# Mutating an antibody Fv against Imm1

The target is the immunity protein Imm1 from Actinoplanes, possibly a single domain of it.

Target sequence: MSSWHFAHESGPVTGEGAVTHLRERVAAGELETWLRHDDGRMLGVVTNGNRAMVMAMDEFGDPSRHAVDPDANGEESGYRLSNGQVDRYDNRDTIPLGTALDVVRELIDHGRWPAEVAWQDDRN

Starting Fv, with VH and VL each numbered sequentially: VH: QVQLQQSGAELARPGASVKLSCKASGYDFDSDMNNWVKQRTGQGLEWIGEIMPIFEEEYYNEKFKGKATLTADKSSSTAYMQLSSLTSEDSAVYFCTRTPLGFHRRRPSTDYWGQGTLVTVSA VL: QAVVTQESALTTSPGETVTLTCRSSTGDVTSYRYANWVQEKPDHLFTGLIGGTFIREPGVPARFSGSLIGDKAALTITGAQTEDEAIYFCALKSGRELVFGGGTKLTVL

Predicted complex (target, then binder):
């Protein structure tokens, strides 16, 4: 069990429970989800129902990395944030939603990134 | 269009408290950092602290712990700063500013600033 | 605590290149996470110019650039314009804190 948990919640304590919770949030139209580590690191996930932007922040509140799909082409919209803003991202800067759920599962269960997910360094 | 609209000028006596507001529009208020900055004439700028509304977590410059209290109301996209136990040293213009941390993939900066709120503390 | 130091004033002319610097009393500016630059125009009109030491904010004219020069952060205006007359502040990121410099008043004559 990692020290990662959902914002504003005591939250699910297993990776499978976290995946279920995130699917329930998406089904309810809550497309933006945040997780926090006890040391101050954060992970943001926003989905359009098909893909997700997955962005990590370090313990100082700075962007550290985001998940990428280097072979993906095109762009998609529909990434509705909690304030109603709708974002658009290049598909190479997002990942399939199922893959984003795997990221959350691995973080909750093991406190680490899945080996098969590619990341781009945003620190510089 | 990103905007930060601050509340009007405050005139207060020593020992009182004031609460300043900063209403955000045109961006994801919940996921970005809101900062507060103090400017006294001839003193430059001092960073007071930051808040990320979605977590309701605040971090303060040590100099301002006990002086400033940061809060946020997500439903109105409004950040607040309360200044307590006012002295003449608190007379300044106070700014709120955004650090775009959410899904922007950019190095954070104080990109958009409010118009400032003048606080005058007079005996 | 660190003191962040900038030139108090610089004068340039339209079309000239001018470089503003930002240093720390405690050493090399690269010991900070990064430097940011903001512009103040009359009546407290603040605009962010540079984040992450190098990156122009959206909408900032291309004549503005951020860099490292020796142990300092730098803001360079290539081909200064009369509307660039302003006060320029740097801020160094130390952990979560921003440490502002005293500002440089740039005059364009």
């Amino acid at each position: 069990m990692s020290s990662w948990h959902f914002a504003h919640e005591s939250g699910p304590v297993t990776g499978e429970g976290a995946v279920t919770h995130l699917r329930e949030r998406v089904a309810a139209g809550e497309l933006e989800t945040w997780l926090r580590h006890d040391d101050g690191r954060m992970l943001g996930v926003v989905t359009n129902g098909n893909r997700a932007m997955v962005m990590a922040m370090d313990e100082f509140g700075d962007p550290s990395r985001h998940a990428v799909d280097p072979d993906a082409n095109g762009e998609e919209s529909g990434y509705r944030l909690s304030n109603g803003q709708v974002d658009r991202y290049d598909n190479r800067d997002t990942i399939p939603l199922g893959t984003a759920l795997d990221v959350v599962r691995e973080l909750i269960d093991h406190g680490r990134w899945p080996a098969e997910v590619a990341w781009q360094d945003d620190r510089n | 269009q990103v905007q930060l609209q601050q509340s009007g000028a405050e005139l207060a006596r020593p020992g009182a408290s004031v609460k300043l507001s900063c209403k955000a529009s045109g961006y994801d208020f919940d996921s970005d950092m809101n900062n507060w900055v103090k400017q006294r004439t001839g003193q430059g700028l001092e960073w007071i602290g930051e808040i990320m509304p979605i977590f309701e977590e605040e971090y303060y410059n040590e100099k301002f712990k006990g002086k400033a209290t940061l809060t946020a109301d997500k439903s109105s996209s409004t950040a607040y700063m309360q200044l307590s136990s006012l002295t003449s040293e608190d007379s300044a213009v106070y700014f709120c500013t955004r650090t775009p941390l959410g899904f922007h993939r950019r190095r954070p900066s104080t990109d958009y600033w409010g118009q400032g709120t003048l606080v005058t503390v007079s005996a | 605590q660190a003191v962040v130091t900038q030139e108090s004033a610089l004068t340039t002319s339209p079309g000239e290149t001018v470089t503003l610097t930002c240093r720390s009393s405690t050493g090399d500016v690269t010991s900070y996470r990064y430097a940011n630059w903001v512009q103040e125009k009359p009546d407290h009109l603040f605009t962010g110019l540079i984040g992450g030491t190098f990156i122009r904010e959206p909408g900032v004219p291309a004549r503005f650039s951020g860099s490292l020069i020796g142990d300092k952060a730098a803001l360079t205006i290539t081909g200064a314009q009369t509307e660039d007359e302003a006060i320029y502040f740097c801020a160094l990121k130390s952990g979560r804190e921003l440490v502002f410099g005293g500002g440089t008043k740039l005059t364009v004559l």

All structures and changes in binding described here come from prediction, not from measurement.

## Round 1: VL R96P

VL R96P, in CDR-L3, leaves predicted binding about the same, and the parent sequence stays. The arginine hydrogen-bonds to the backbone of target Glu59 and rests against target Phe60. Proline cannot donate that bond but keeps the Phe60 contact, and the pose shifts. The hydrogen bond therefore seems dispensable.

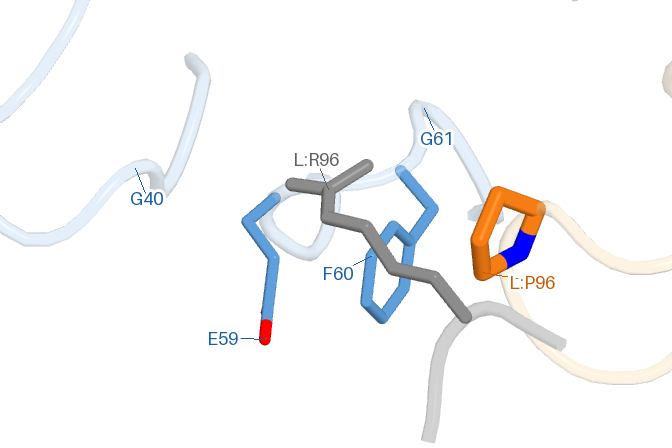
VL R96P near target Glu59 and Phe60, with the old side chain in gray, the new one in orange and target residues in blue. These views use one predicted model apiece and draw its polar contacts as dashes; the text goes by what most predictions agree on, which may be fewer bonds.

## Round 2: VH P108S, VL G95P and VL R96T

With VH P108S, VL G95P and VL R96T, the modelled interface deteriorates, so none is kept. In CDR-H3, serine gives up most of the proline's contact with target Asp62 and Pro63. In CDR-L3, the new proline settles against target Phe60, but threonine only grazes that ring and loses the bond to target Glu59. Either loss could contribute.

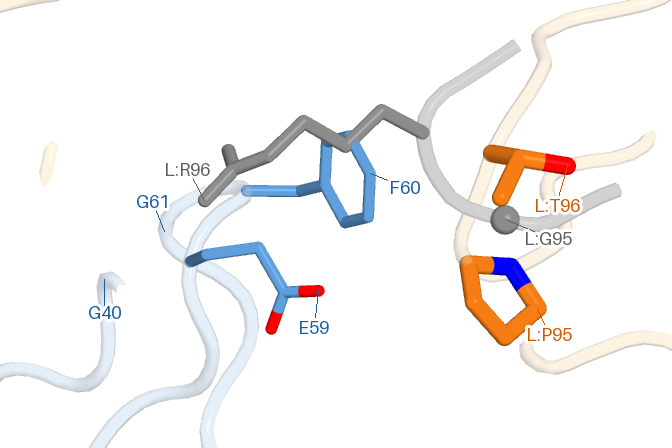
VL R96T and G95P beside target Glu59, Phe60 and Gly61.

## Round 3: VH H104G and VL R96Y

VH H104G and VL R96Y bring a predicted gain, and both enter the parent sequence. VL Tyr96 lies against target Glu59 and Phe60, a plausible setting for an aromatic ring, though the arginine's hydrogen bond is gone. In CDR-H3, histidine had no steady contact, whereas glycine comes lightly up against target Met53, Met55 and Tyr89, perhaps because the loop can now sit closer. The pose also shifts, and neither mutation can be credited alone.

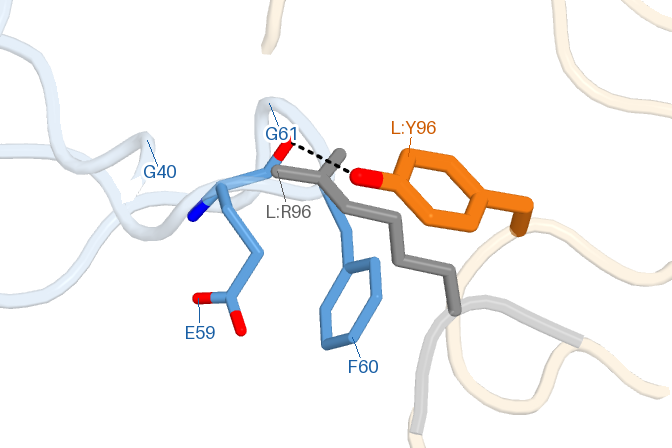
VL R96Y next to target Glu59 and Phe60.

## Round 4: VH F103P and VL S31G

VH F103P with VL S31G is expected to hurt, and the pair is dropped. VH Phe103, in CDR-H3, covers a largely hydrophobic patch of target strands: Trp34, Gly44, Val46, Met53, Met55 and Leu81. Proline retains only Val46, and a new backbone hydrogen bond to target Tyr89 apparently cannot compensate. VL position 31, in CDR-L1, has no steady contact either way, making the lost ring the likelier cause.

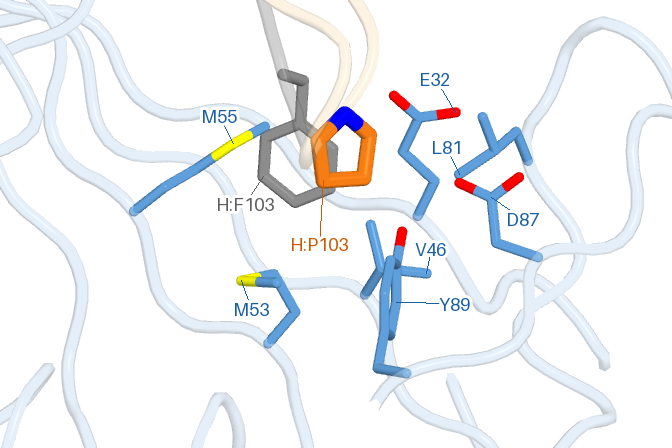
VH F103P among target Val46, Met53, Met55, Leu81 and Tyr89.

## Round 5: VH S31K

The modelled interface improves with VH S31K, which joins the parent sequence. This CDR-H1 serine only brushes target Glu32 and Ser82. Lysine is long enough to lie along Glu32 and form a salt bridge with it, the probable source of the gain. VH Phe103 also picks up contact with target Glu32 and Val45.

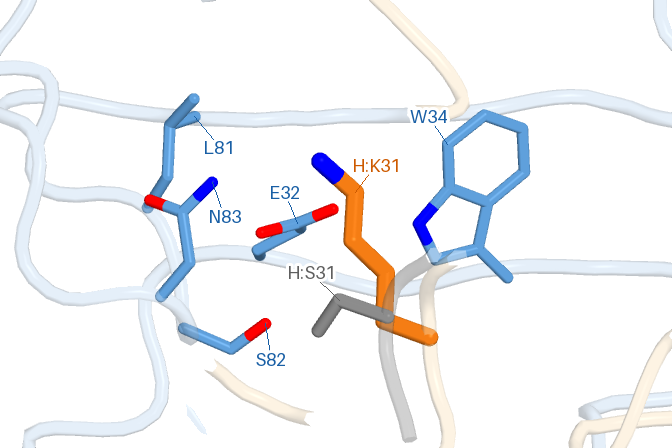
VH S31K with target Glu32, Trp34 and Ser82.

## Round 6: VH M33F and VH T99R

VH M33F and VH T99R make the Fv less likely to bind, by the model, and are set aside. Neither original residue steadily contacts the target. The CDR-H1 phenylalanine now meets target Gly61, while the CDR-H3 arginine hydrogen-bonds to the backbone of target Phe60 and Gly61 and pairs with target Asp62. VH Leu101 loses its own contact with Gly61, hinting at crowding, but the contacts do not clearly explain the result.

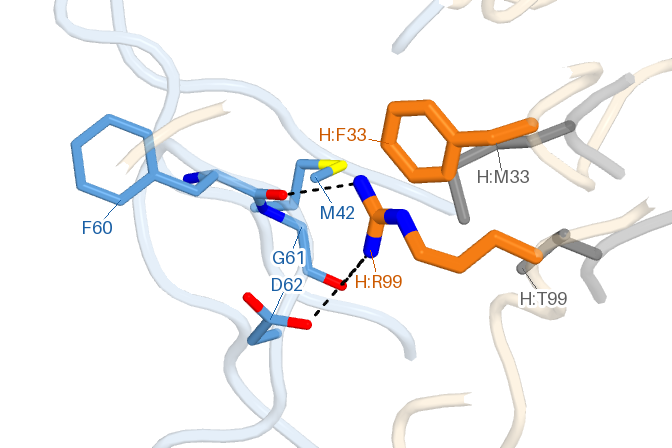
VH T99R and M33F near target Phe60, Gly61 and Asp62.

## Round 7: VH F103A and VL Y34W

A large predicted loss follows VH F103A and VL Y34W, leaving the parent sequence in place. In CDR-L1, tryptophan rests against target Asp62 much as tyrosine does. Alanine, however, only skims the hydrophobic patch that VH Phe103 fills, and the salt bridge from VH Lys31 to target Glu32 disappears. Together with round 4, this suggests the patch needs a bulky side chain, though the tryptophan may share the blame.

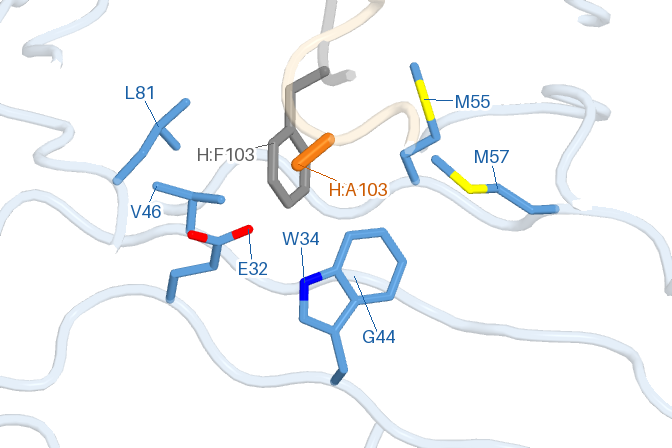
VH F103A facing target Trp34, Val46, Met55 and Leu81.

## Round 8: VL S31G

On its own, VL S31G makes no appreciable difference to predicted binding and is not adopted. Neither serine nor glycine holds a contact with the target. This supports attributing the loss in round 4 to VH F103P.

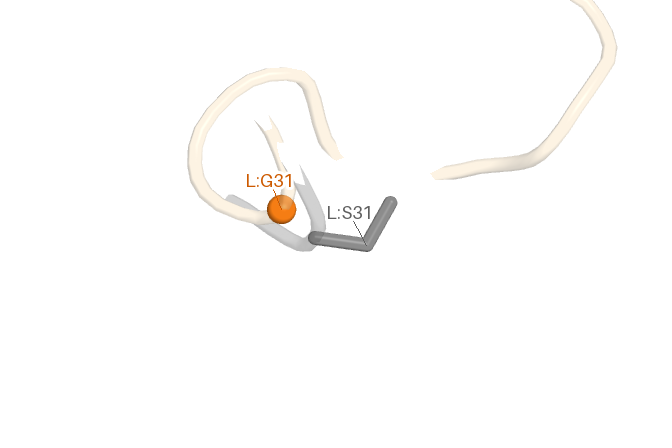
VL S31G, with no target residue close enough to be drawn.

## Round 9: VH M33F and VL E97T

Combining VH M33F with VL E97T gives a predicted loss, and both are discarded. VL position 97, in CDR-L3, stays out of steady contact. The phenylalanine again reaches target Gly61, while VH Ile54 loses its backbone hydrogen bond to target His8 and its contact with target Trp34. The ring may disturb its neighbours, although it is not tested alone here or in round 6.

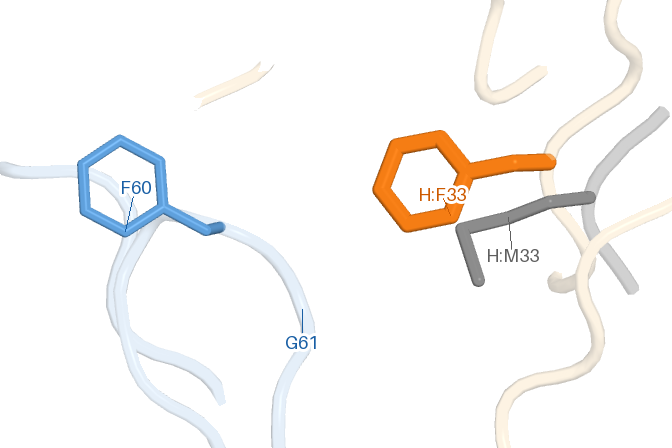
VH M33F beside target Phe60 and Gly61.

## Round 10: VH R107Y

With VH R107Y, the modelled interface deteriorates sharply, so the arginine stays. This CDR-H3 residue leans on target Pro63 and forms a salt bridge with target Asp122. Uncharged tyrosine loses the bridge and scarcely reaches Pro63. The pairing of VH Lys31 with target Glu32 also breaks, so the cost probably extends beyond the mutated site.

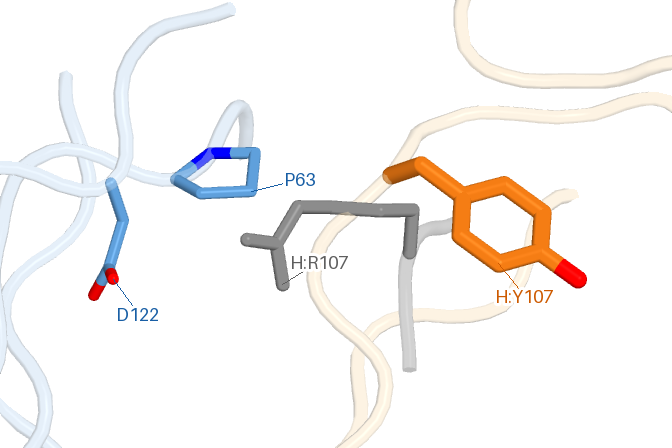
VH R107Y with target Pro63 and Asp122.

## Round 11: VH G102D and VL Y96N

The Fv carrying VH G102D and VL Y96N is far less likely to bind, by the model, and is not retained. Asparagine keeps only a trace of the tyrosine's contact with target Phe60, echoing threonine in round 2. In CDR-H3, glycine lightly touches target Met55 and Met57, and aspartate only Met57. A negative charge may suit this nonpolar spot on an acidic target poorly, but the two effects cannot be separated.

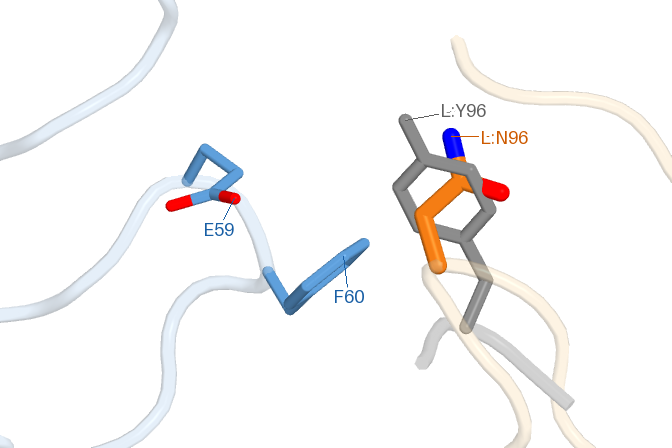
VL Y96N near target Glu59 and Phe60.

## Round 12: VH F55Q, VH R106E and VL R33V

VH F55Q, VH R106E and VL R33V produce a large predicted loss and are not carried forward. The complex cannot be modelled reliably, so only the old contacts offer clues. VH Phe55, in CDR-H2, lies against target Arg36 and Met42, and VH Arg106, in CDR-H3, brushes target Pro63 and Gln85. VL Arg33, in CDR-L1, forms salt bridges with target Asp58 and Asp62 and backbone hydrogen bonds with target Pro63 and Arg123, which valine's side chain cannot do. Removing a ring and two positive charges plausibly weakens several anchors at once.

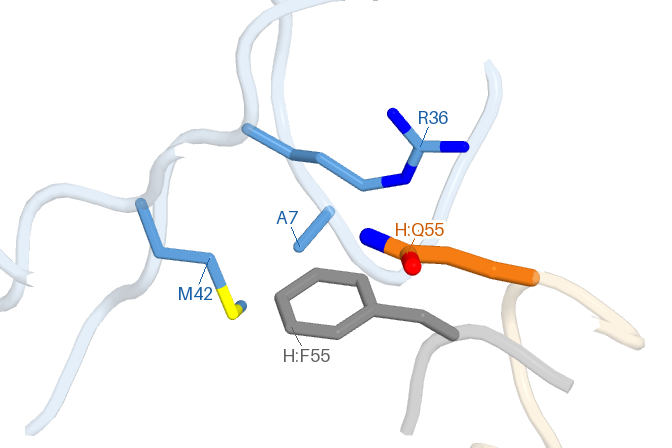
VH F55Q with target Ala7, Arg36 and Met42.

## Round 13: VH D32F, VH I54L and VH R98N

Together, VH D32F, VH I54L and VH R98N are expected to hurt considerably, and the parent sequence stands. VH Asp32 in CDR-H1 and VH Arg98 in CDR-H3 both graze target Asn83, whereas their replacements make no steady contact. In CDR-H2, leucine still meets target Trp34 and His8, but lacks isoleucine's contact with target Ala7 and its backbone bond to His8. These modest changes do not readily explain so large a loss.

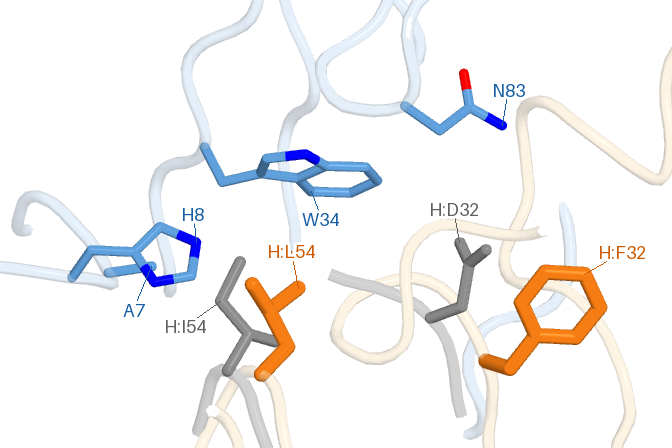
VH I54L and D32F near target Ala7, His8, Trp34 and Asn83.

## Round 14: VH F55N and VH R98K

The modelled interface deteriorates markedly with VH F55N and VH R98K, and neither is kept. Asparagine still touches target Arg36 but loses target Met42, and neighbouring VH Ile54 lets go of target His8 and Trp34. Lysine preserves the charge at VH position 98, though not the faint contact with target Asn83. Either mutation could be responsible.

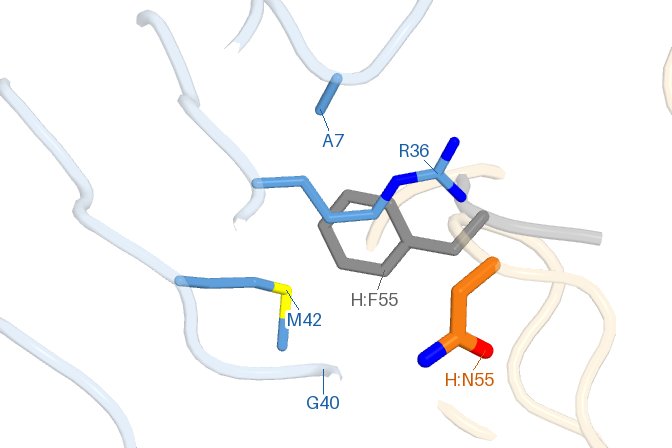
VH F55N beside target Arg36 and Met42.

## Round 15: VH F55L

VH F55L alone causes a large predicted loss, so phenylalanine remains. Like asparagine, leucine keeps target Arg36 and loses target Met42. The backbone bond from VH Ile54 to target His8 goes too, as does the salt bridge from VH Glu57 to Arg36. Hydrophobicity seems insufficient here: a broad, flat ring is probably needed to span the arginine and methionine.

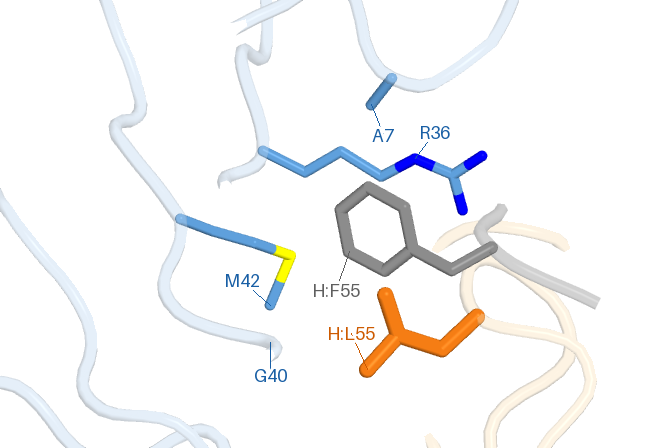
VH F55L facing target Arg36 and Met42.

## Round 16: VH E57V, VH G102Q and VL F54S

VH E57V, VH G102Q and VL F54S make the Fv more likely to bind, by the model, and all enter the parent sequence. In CDR-H2, valine trades the salt bridge with target Arg36 for nonpolar contact with that residue, and nearby VH Phe55 extends onto target Trp34 and Leu35. Glutamine lightly touches target Met55, Met57 and Pro63, so glycine is not obligatory there. VL position 54, in CDR-L2, has no steady contact before or after. Better seating of VH Phe55 may explain the gain, but no single mutation is isolated.

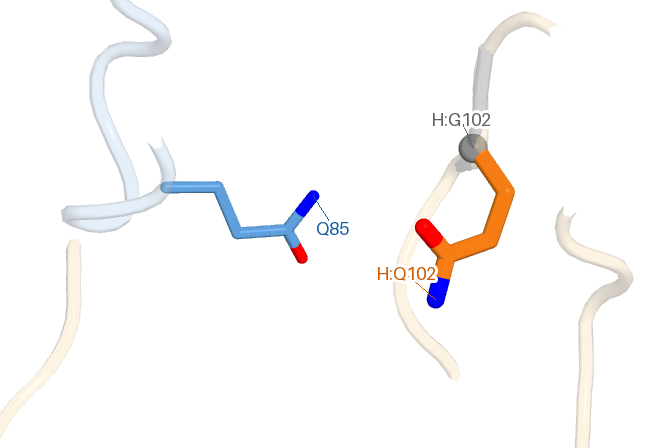
VH G102Q with target Gln85.

## What Imm1 wants from a binder

The best design is that of round 16, carrying VH S31K, E57V, G102Q and H104G with VL F54S and R96Y. Its interface is confidently modelled, and its predicted binding is far better than the starting Fv's.

Final sequence: VH: QVQLQQSGAELARPGASVKLSCKASGYDFDKDMNNWVKQRTGQGLEWIGEIMPIFEVEYYNEKFKGKATLTADKSSSTAYMQLSSLTSEDSAVYFCTRTPLQFGRRRPSTDYWGQGTLVTVSA VL: QAVVTQESALTTSPGETVTLTCRSSTGDVTSYRYANWVQEKPDHLFTGLIGGTSIREPGVPARFSGSLIGDKAALTITGAQTEDEAIYFCALKSGYELVFGGGTKLTVL

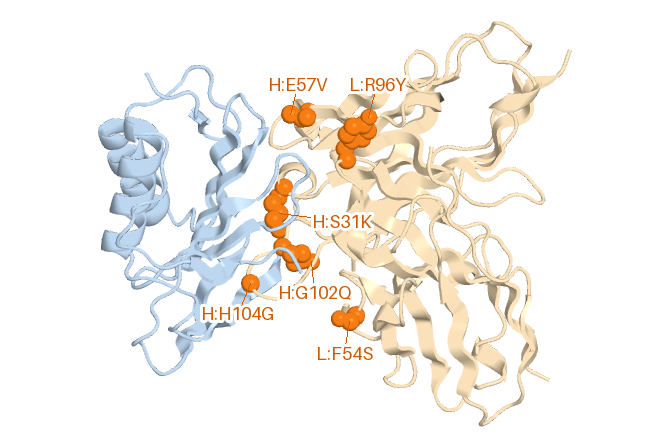
The final complex, with the target in pale blue, the binder in pale orange and side chains that differ from the start as orange spheres.

The predictions favor two aromatic anchors on the target's strands: VH Phe103 on the patch around Trp34, Val46, Met53 and Met55, and VH Phe55 across Arg36 and Met42. VL position 96 appears to need a side chain that stays against target Phe60, as tyrosine does.

Around these, they favor positive charges facing the target's acids. VH Lys31 pairs with Glu32, VH Arg105 with Asp93, VH Arg106 with Asp87, VL Arg33 with Asp58 and Asp62, and VL Lys93 with Asp62. VH Arg107 is also preferred to tyrosine, although the final model shows only its contact with target Pro63.

The predictions argue against shrinking either phenylalanine and, less firmly, against a ring at VH position 33, an acid at VH position 102 or a small polar residue at VL position 96. Extra polar bonds do not guarantee a predicted gain, and the salt bridge from VH position 57 to target Arg36 appears expendable.